The target was a DUF4280 domain-containing protein from Eubacteriales, and the sequence used may represent just one domain of it.

Target sequence: MEKNIRDGAIIYCTLGTCKSKLIIPKEKNARINGEGQAVISDNVVGVNITNFCSCTRSSPPIPCTPLIILKWQLADKKHKIEGELAILDKCILPCLNGGIIKIEKSGQIKE

The binder was a nanobody of 113 residues, numbered sequentially along the chain rather than by an antibody scheme.

Starting sequence: DVQLVESGGGLVQPGGSLRLSCAASESTFKHGIMAWYRQGPGEQRELVAVIASNGVDAYADSVKGRFTISRDNAKNMVYLLMSNLRPEDTAVYYCNRMGGGPWGQGTQVTVSS

Predicted complex (target, then binder):
Amino acid sequence: MEKNIRDGAIIYCTLGTCKSKLIIPKEKNARINGEGQAVISDNVVGVNITNFCSCTRSSPPIPCTPLIILKWQLADKKHKIEGELAILDKCILPCLNGGIIKIEKSGQIKE
Amino acid sequence: DVQLVESGGGLVQPGGSLRLSCAASESTFKHGIMAWYRQGPGEQRELVAVIASNGVDAYADSVKGRFTISRDNAKNMVYLLMSNLRPEDTAVYYCNRMGGGPWGQGTQVTVSS
């Protein structure tokens, strides 16, 4: 079942050592009931994405410094918010350091 | 000098299976997220499947449950096992590192009765 992703969604990196939250700034217009909805351009380090503690691409692990130049991938073309593709729980965000950022929890409450 | 060589395509009946292979250089492969893309006639290239260096994968909805991506890091190989093929899977299939460089020639998959 596909779910739209909201501000505060729990995300993780396949090479990361901790989970993080997806941040949707309040000044964005992509909102439902006052909560920010995530779109594929919500891929900016320091705005939407922070880090995942350490990165296991190295042994021992080194600090996570996400390198993100691609938008969220695998979005459904039919799901748009204000003309931009919405992020769904199936979507992924590649980090060019080798990890895949995935969504664990959508930020939506059951029902 | 980095080369991507796709192979394993062909003509197959609906419901059939094919296994695609991709040979990549060590430098492209080692820490990269590898992916398969496809491009149908007159269409833009679209992402089909991805696989991280530790083997975690993800798929486009159109192929989930039917296609399996895998990688062999020792051989710098990526594979795409395609099952239950449909006519809409007809395309040239390409592999590459995500965010990566030049494309290979691709391998044609044609699903036709």

The site on the target comprised strand residues Pro94, Cys95, Gly98, Gly99, Ile100 and Lys102, bordered by loops bearing Thr14, Leu15, Leu70, Gln73, Leu74, Lys90, Ile92 and others. Every structure and effect on binding described here was computed, and none was measured. Each mutant carried one or more swaps in the nanobody and was compared with the working design, the best sequence up to that point.

The first mutant combined Ile33 to Arg, Ser53 to Met and Met98 to Leu, and its predicted affinity fell steeply. Ile33 in CDR1 had rested against target Pro94, Gly98 and Ile100, Ser53 in CDR2 had grazed target Gly98, and Met98 in CDR3 had lain against target Leu70, Gln73 and Pro94. The mutant could not be placed reliably on the target. Arginine seemed ill suited to so nonpolar a patch, but no single swap could be blamed.

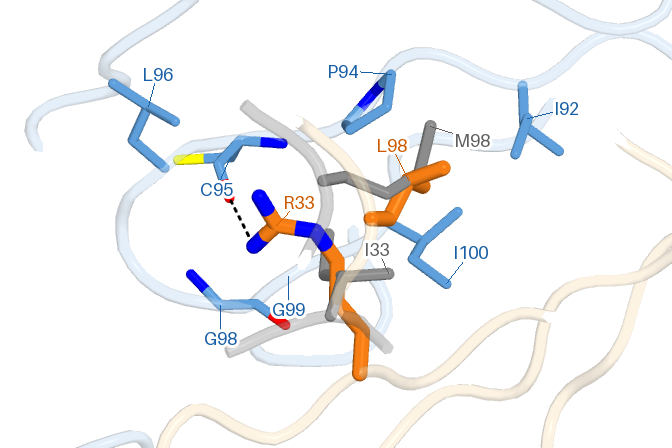
Ile33 to Arg and Met98 to Leu near target Pro94, Gly98 and Ile100, with old side chains gray, new ones orange and target residues blue. Here and below, any dashes link polar atoms that lie close in one sampled model; only those that persist from model to model count as bonds in the text.

His31 to Gln, in CDR1, appeared in the model to leave binding no better or worse. Histidine had only brushed target Asn97 and Gly98, and glutamine brushed Gly98 alone, so there was probably little to lose.

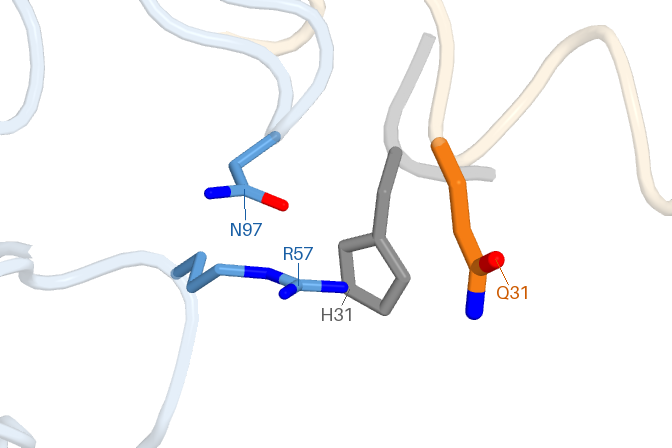
His31 to Gln, with target Arg57 and Asn97.

Carrying Asp57 to Thr and Ala58 to Met in CDR2, the nanobody was essentially unchanged in predicted binding. Thr57 gave up aspartate's faint contact with target Lys102. Alanine had scarcely reached target Leu74 and Ile92, whereas the longer Met58 settled against target Ile92, Ile100 and Lys102. Binder Ser53 also gained a hydrogen bond to the backbone of target Gly98, and binder Asn54 met target Leu15. The added contacts brought no net benefit, and the starting sequence remained the working design.

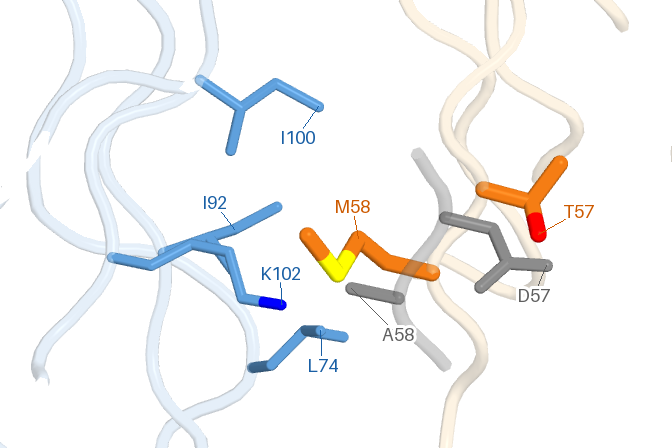
Ala58 to Met and Asp57 to Thr, with target Leu74, Ile92, Ile100 and Lys102.

With Asp57 to Lys, computed binding improved. Both side chains made only glancing contact with target Lys102, although the neighboring binder Ala58 now leaned on target Ile92. The contacts did not explain why a positive charge should do better near a lysine. This mutant became the working design.

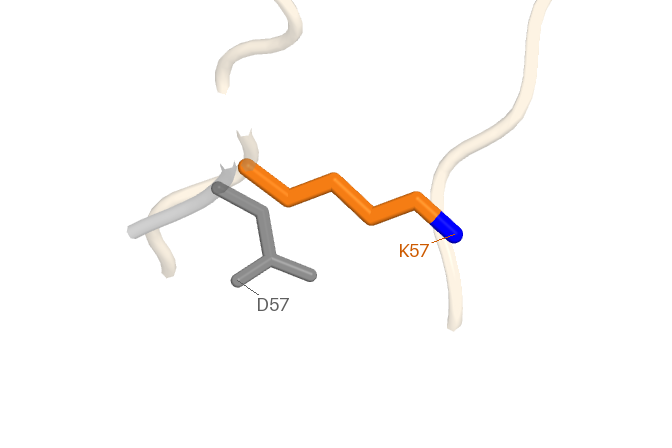
Ile-free view aside, Asp57 to Lys is shown with no target residue near enough to be drawn.

Ile33 to Thr was predicted to reduce binding. Isoleucine had covered target Pro94, Gly98 and Ile100. The smaller threonine kept Ile100 and hydrogen-bonded to the Gly98 backbone, but no longer reached Pro94. Binder Asn54 also gained a hydrogen bond to the backbone of target Thr14. The new polar contacts apparently could not repay the lost nonpolar fit, and Ile33 stayed.

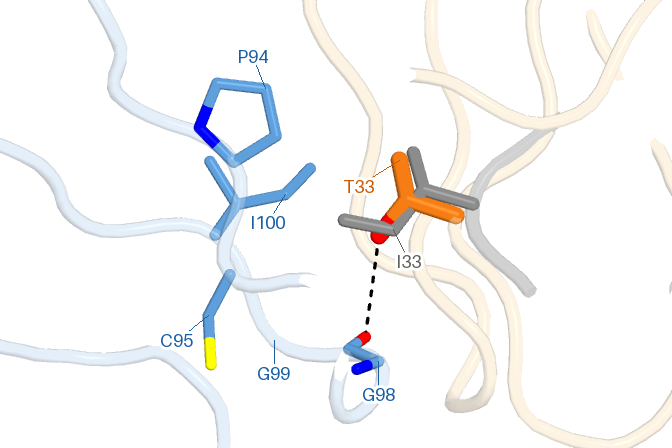
Ile33 to Thr, with target Pro94, Gly98 and Ile100.

The Val56 to Asp mutant behaved in the model much like the working design. Valine, in CDR2, had sat against target Thr14, and aspartate kept that contact while adding a hydrogen bond to it. A charged group must shed water to make such a bond, which may have cancelled the gain. Valine was retained.

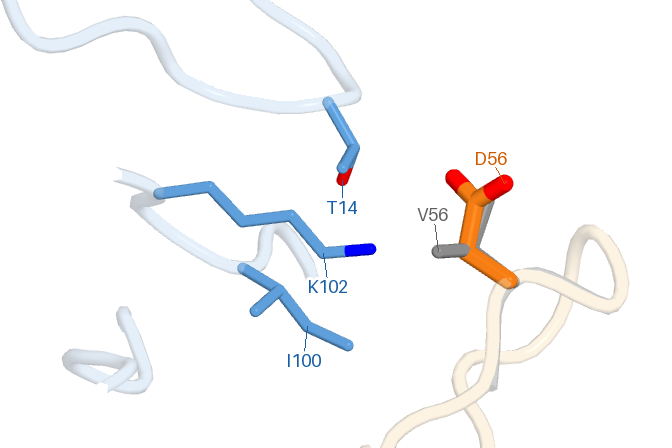
Val56 to Asp, with target Thr14, Ile100 and Lys102.

When His31 to Gly and Ala58 to Asp were made together, predicted affinity climbed. Position 31 skimmed target Leu96, Asn97 and Gly98 both before and after. Asp58 traded alanine's contact with target Ile92 for one with Leu74 and formed a salt bridge to target Lys102. Elsewhere, binder Ser53 became hydrogen-bonded to the backbone of target Gly98, including through its own backbone, and binder Asn54 met target Leu15. The charge pairing was a plausible source of the gain, though neither swap was tested alone. Both entered the working design.

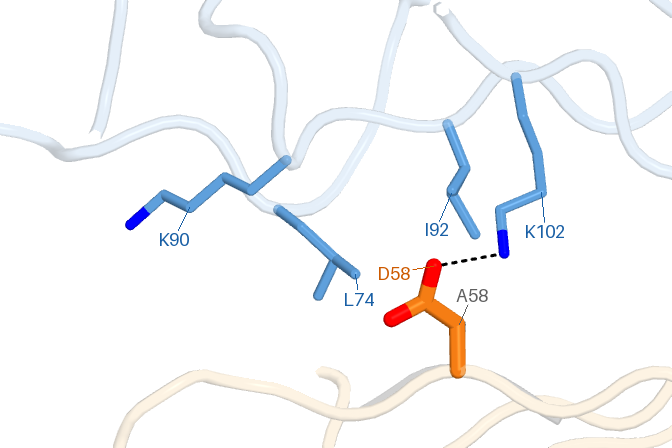
Ala58 to Asp, with target Leu74, Lys90, Ile92 and Lys102.

Ile33 to Thr together with Asp58 to Ala appeared to make the modelled nanobody a weaker binder. Threonine hydrogen-bonded to the backbone of target Gly98 and Gly99 and still touched Ile100, but again lost Pro94. Ala58 returned to target Ile92, giving up Leu74 and the salt bridge to Lys102. A new backbone hydrogen bond from binder Gly31 to target Gly98 did not make up the difference. Since Thr33 had been unfavorable alone, the cost of losing Asp58 remained uncertain.

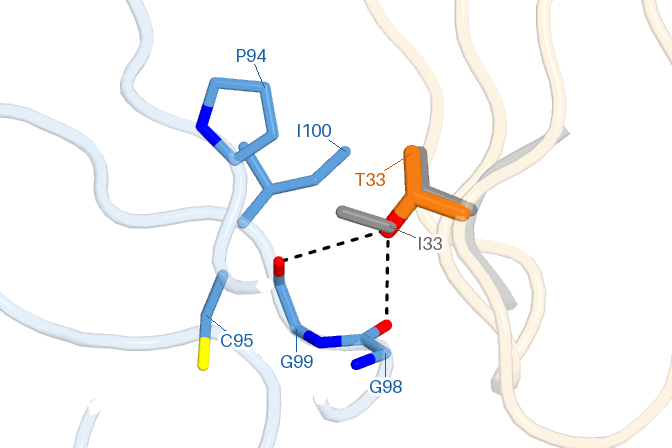
Ile33 to Thr, with target Pro94, Gly98, Gly99 and Ile100.

Carrying Met98 to Asn, the nanobody was severely impaired in predicted binding. Methionine had spanned target Leu70, Gln73 and Pro94, and with asparagine no dependable arrangement of the complex emerged. This single swap suggested that the patch needed a long, flexible, nonpolar side chain, which a short amide could not replace.

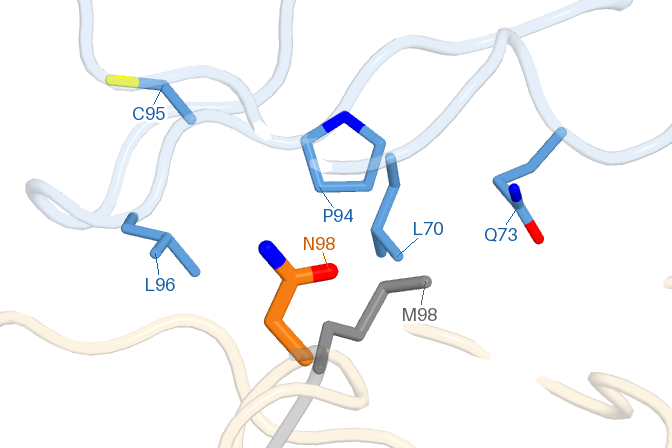
Met98 to Asn, with target Leu70, Gln73 and Pro94.

With Gly32 to Ser and Val56 to Glu, computed binding held about level. Ser32, in CDR1, lost glycine's light touch on target Gly98, while Glu56 lay against target Thr14 as valine had. Binder Ser53 lost its hydrogen bonding to target Gly98, so that bonding was apparently dispensable in this mutant. Neither swap was carried forward.

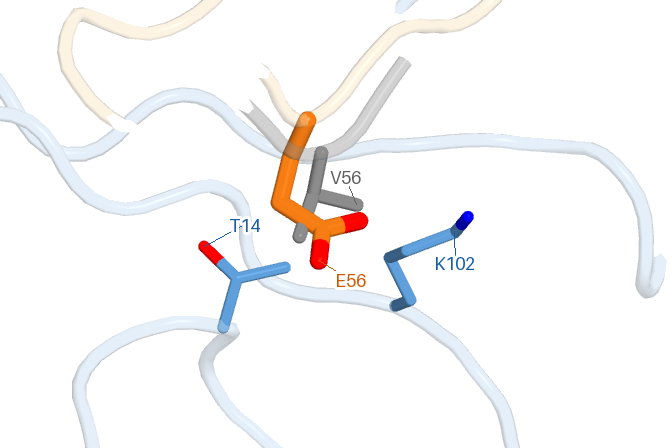
Val56 to Glu, with target Thr14 and Lys102.

The combination of Asn54 to Asp, Arg97 to Asn and Gly99 to Thr was predicted to reduce binding sharply. Asn54 had hydrogen-bonded to the backbone of target Thr14 and rested on Leu15, but aspartate merely grazed them. Unlike an amide, a carboxylate cannot donate a hydrogen bond, which may have mattered. In CDR3, Asn97 lost arginine's slight contact with target Leu96, and position 99 shifted from skimming target Leu70 and Leu96 to skimming Ile69 and Leu96. Binder Ser53 also lost its bonding to target Gly98, and binder Met98 its contact with target Gln73. The damage could not be assigned to one swap.

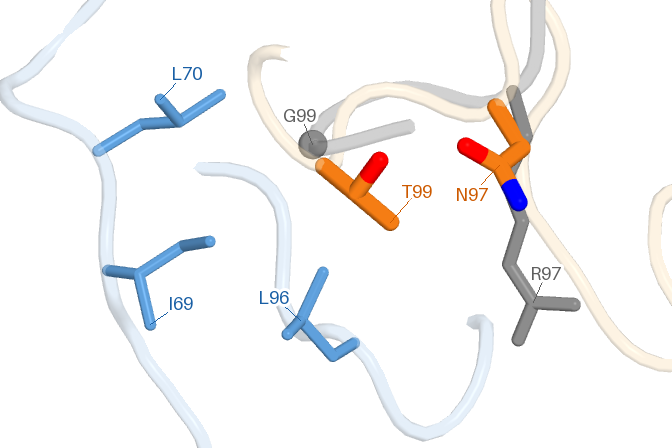
Gly99 to Thr and Arg97 to Asn, with target Ile69, Leu70 and Leu96.

The mutant with Gly31 to Thr, Ala52 to Thr and Asp58 to Val behaved as a poorer binder in the model. Thr31 brushed only target Leu96, no longer Asn97 or Gly98, and Thr52 in CDR2 kept alanine's contact with target Ile100. Val58 lay against target Ile92, without the Leu74 contact or the Lys102 salt bridge. Binder Val50 parted from target Ile92, and binder Ser53 lost its bonding to target Gly98. The result was consistent with a preference for Asp58 but did not isolate it.

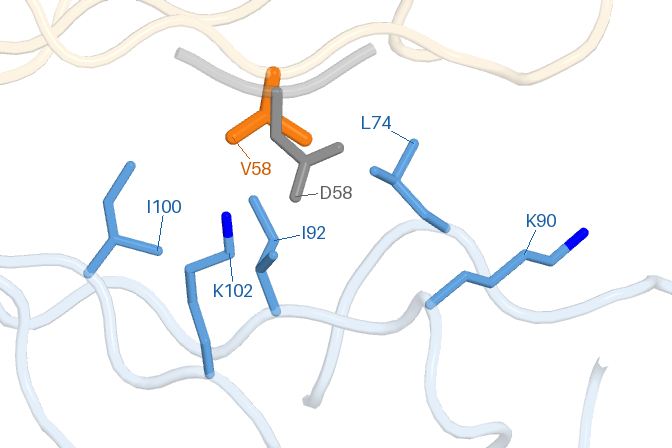
Asp58 to Val, with target Leu74, Ile92 and Lys102.

When Gly31 to Val and Ile33 to His were combined, predicted affinity dropped heavily. Gly31 had lightly touched target Leu96, Asn97 and Gly98, and Ile33 had fitted against target Pro94, Gly98, Gly99 and Ile100. The mutant had no trustworthy bound position. A polar ring probably suited that patch poorly, though Val31 may have contributed.

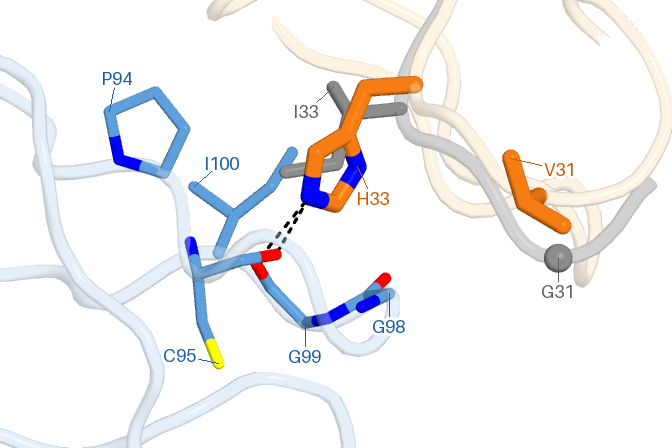
Ile33 to His and Gly31 to Val, with target Pro94, Gly98, Gly99 and Ile100.

Thr28 to Pro, Phe29 to Ile and Gly99 to Ser appeared to leave the modelled nanobody better at binding. Positions 28 and 29, in CDR1, made no lasting contact with the target before or after. Ser99 brushed target Ile69 and Leu96, where glycine had brushed Leu70 and Leu96. These contacts did not account for the gain, and an effect on loop shape was only a possibility. All three swaps joined the working design.

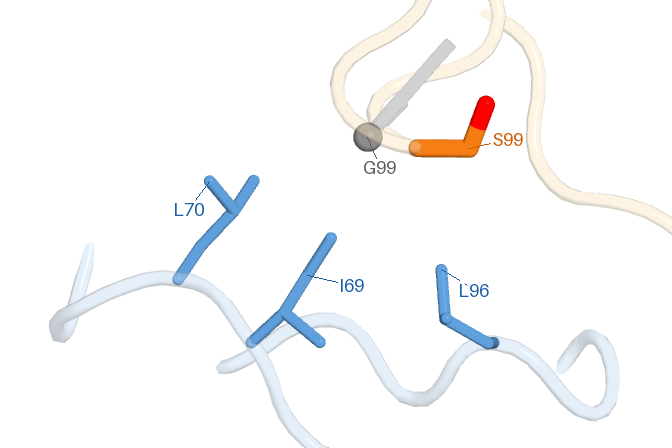
Gly99 to Ser, with target Ile69, Leu70 and Leu96.

Carrying Gly32 to Asn, Ser53 to Asn and Val56 to Asp, the nanobody was greatly impaired in predicted binding. Asn32 lost glycine's faint contact with target Gly98, Asn53 grazed that residue without serine's hydrogen bonding, and Asp56 hardly reached target Thr14. Binder Asn54 also came away from target Thr14 and Leu15, although binder Asp58 gained contact with target Ile92. Because Asp56 had been tolerated alone in an earlier working design, suspicion fell on the larger side chains at 32 and 53, or on the combination.

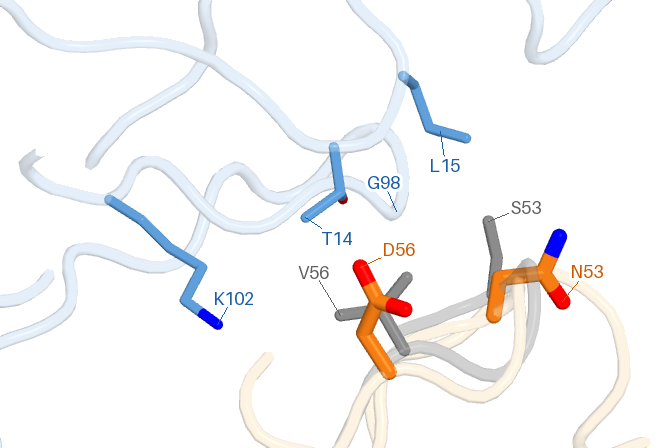
Ser53 to Asn and Val56 to Asp, with target Thr14, Leu15, Gly98 and Lys102.

With Ile33 to Thr, Asn54 to Gly and Ser99 to Leu, computed binding worsened greatly. Thr33 kept target Ile100 and hydrogen-bonded to the Gly98 backbone, but lost Pro94 and Gly99. Gly54 surrendered asparagine's hold on target Thr14 and Leu15. Leu99 pressed more fully than serine against target Ile69 and Leu96, yet this did not rescue the mutant. The loss exceeded that seen earlier with Thr33 alone, suggesting a further cost from one or both of the other swaps.

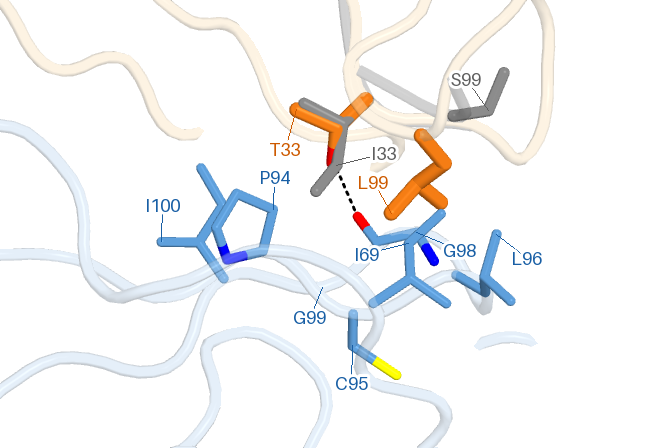
Ile33 to Thr and Ser99 to Leu, with target Ile69, Pro94, Leu96, Gly98 and Ile100.

The best design overall therefore carried Thr28 to Pro, Phe29 to Ile, His31 to Gly, Asp57 to Lys, Ala58 to Asp and Gly99 to Ser. It was predicted to bind far better than the starting nanobody, and its interface was modelled with confidence.

Final sequence: DVQLVESGGGLVQPGGSLRLSCAASESPIKGGIMAWYRQGPGEQRELVAVIASNGVKDYADSVKGRFTISRDNAKNMVYLLMSNLRPEDTAVYYCNRMSGGPWGQGTQVTVSS

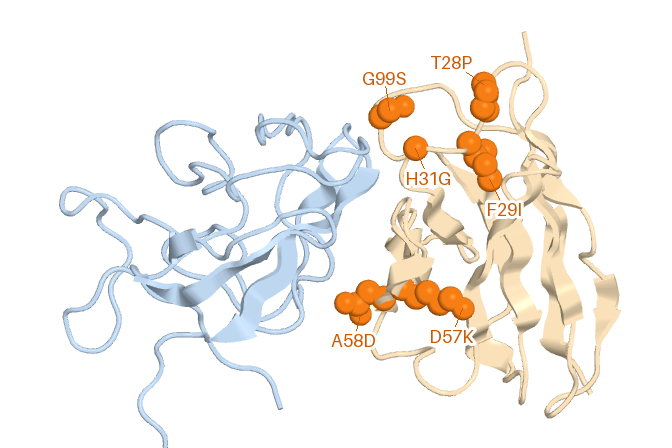
The whole final complex, with the target pale blue, the binder pale orange and side chains that differ from the start as orange spheres.

Against this target, the predictions favored a nonpolar center, with binder Ile33 on target Pro94 and Ile100 and binder Met98 across target Leu70, Gln73 and Pro94. These were the positions where single swaps did harm. Binder Leu47, on target Gln73 and Leu74, and Val50, on target Ile92 and Ile100, extended the packing but were never varied, and Ala52 also rested on target Ile100.

Around that center, on evidence from combined swaps, the predictions favored a small serine at binder position 53 beside target Gly98, an asparagine at 54 for target Thr14 and Leu15, and an aspartate at 58 to pair with target Lys102. Binder Asp61 formed a salt bridge with target Lys90 despite lying near the like-charged target Glu2, an arrangement left untested. Binder position 56 could accept valine or an acidic residue, while Lys57 and the group of Pro28, Ile29 and Ser99 were favored for reasons the contacts did not reveal. The changes to avoid, by these predictions, were polar replacements at binder positions 33 and 98 and, less certainly, added bulk at 53, loss of the amide at 54 or loss of the negative charge at 58.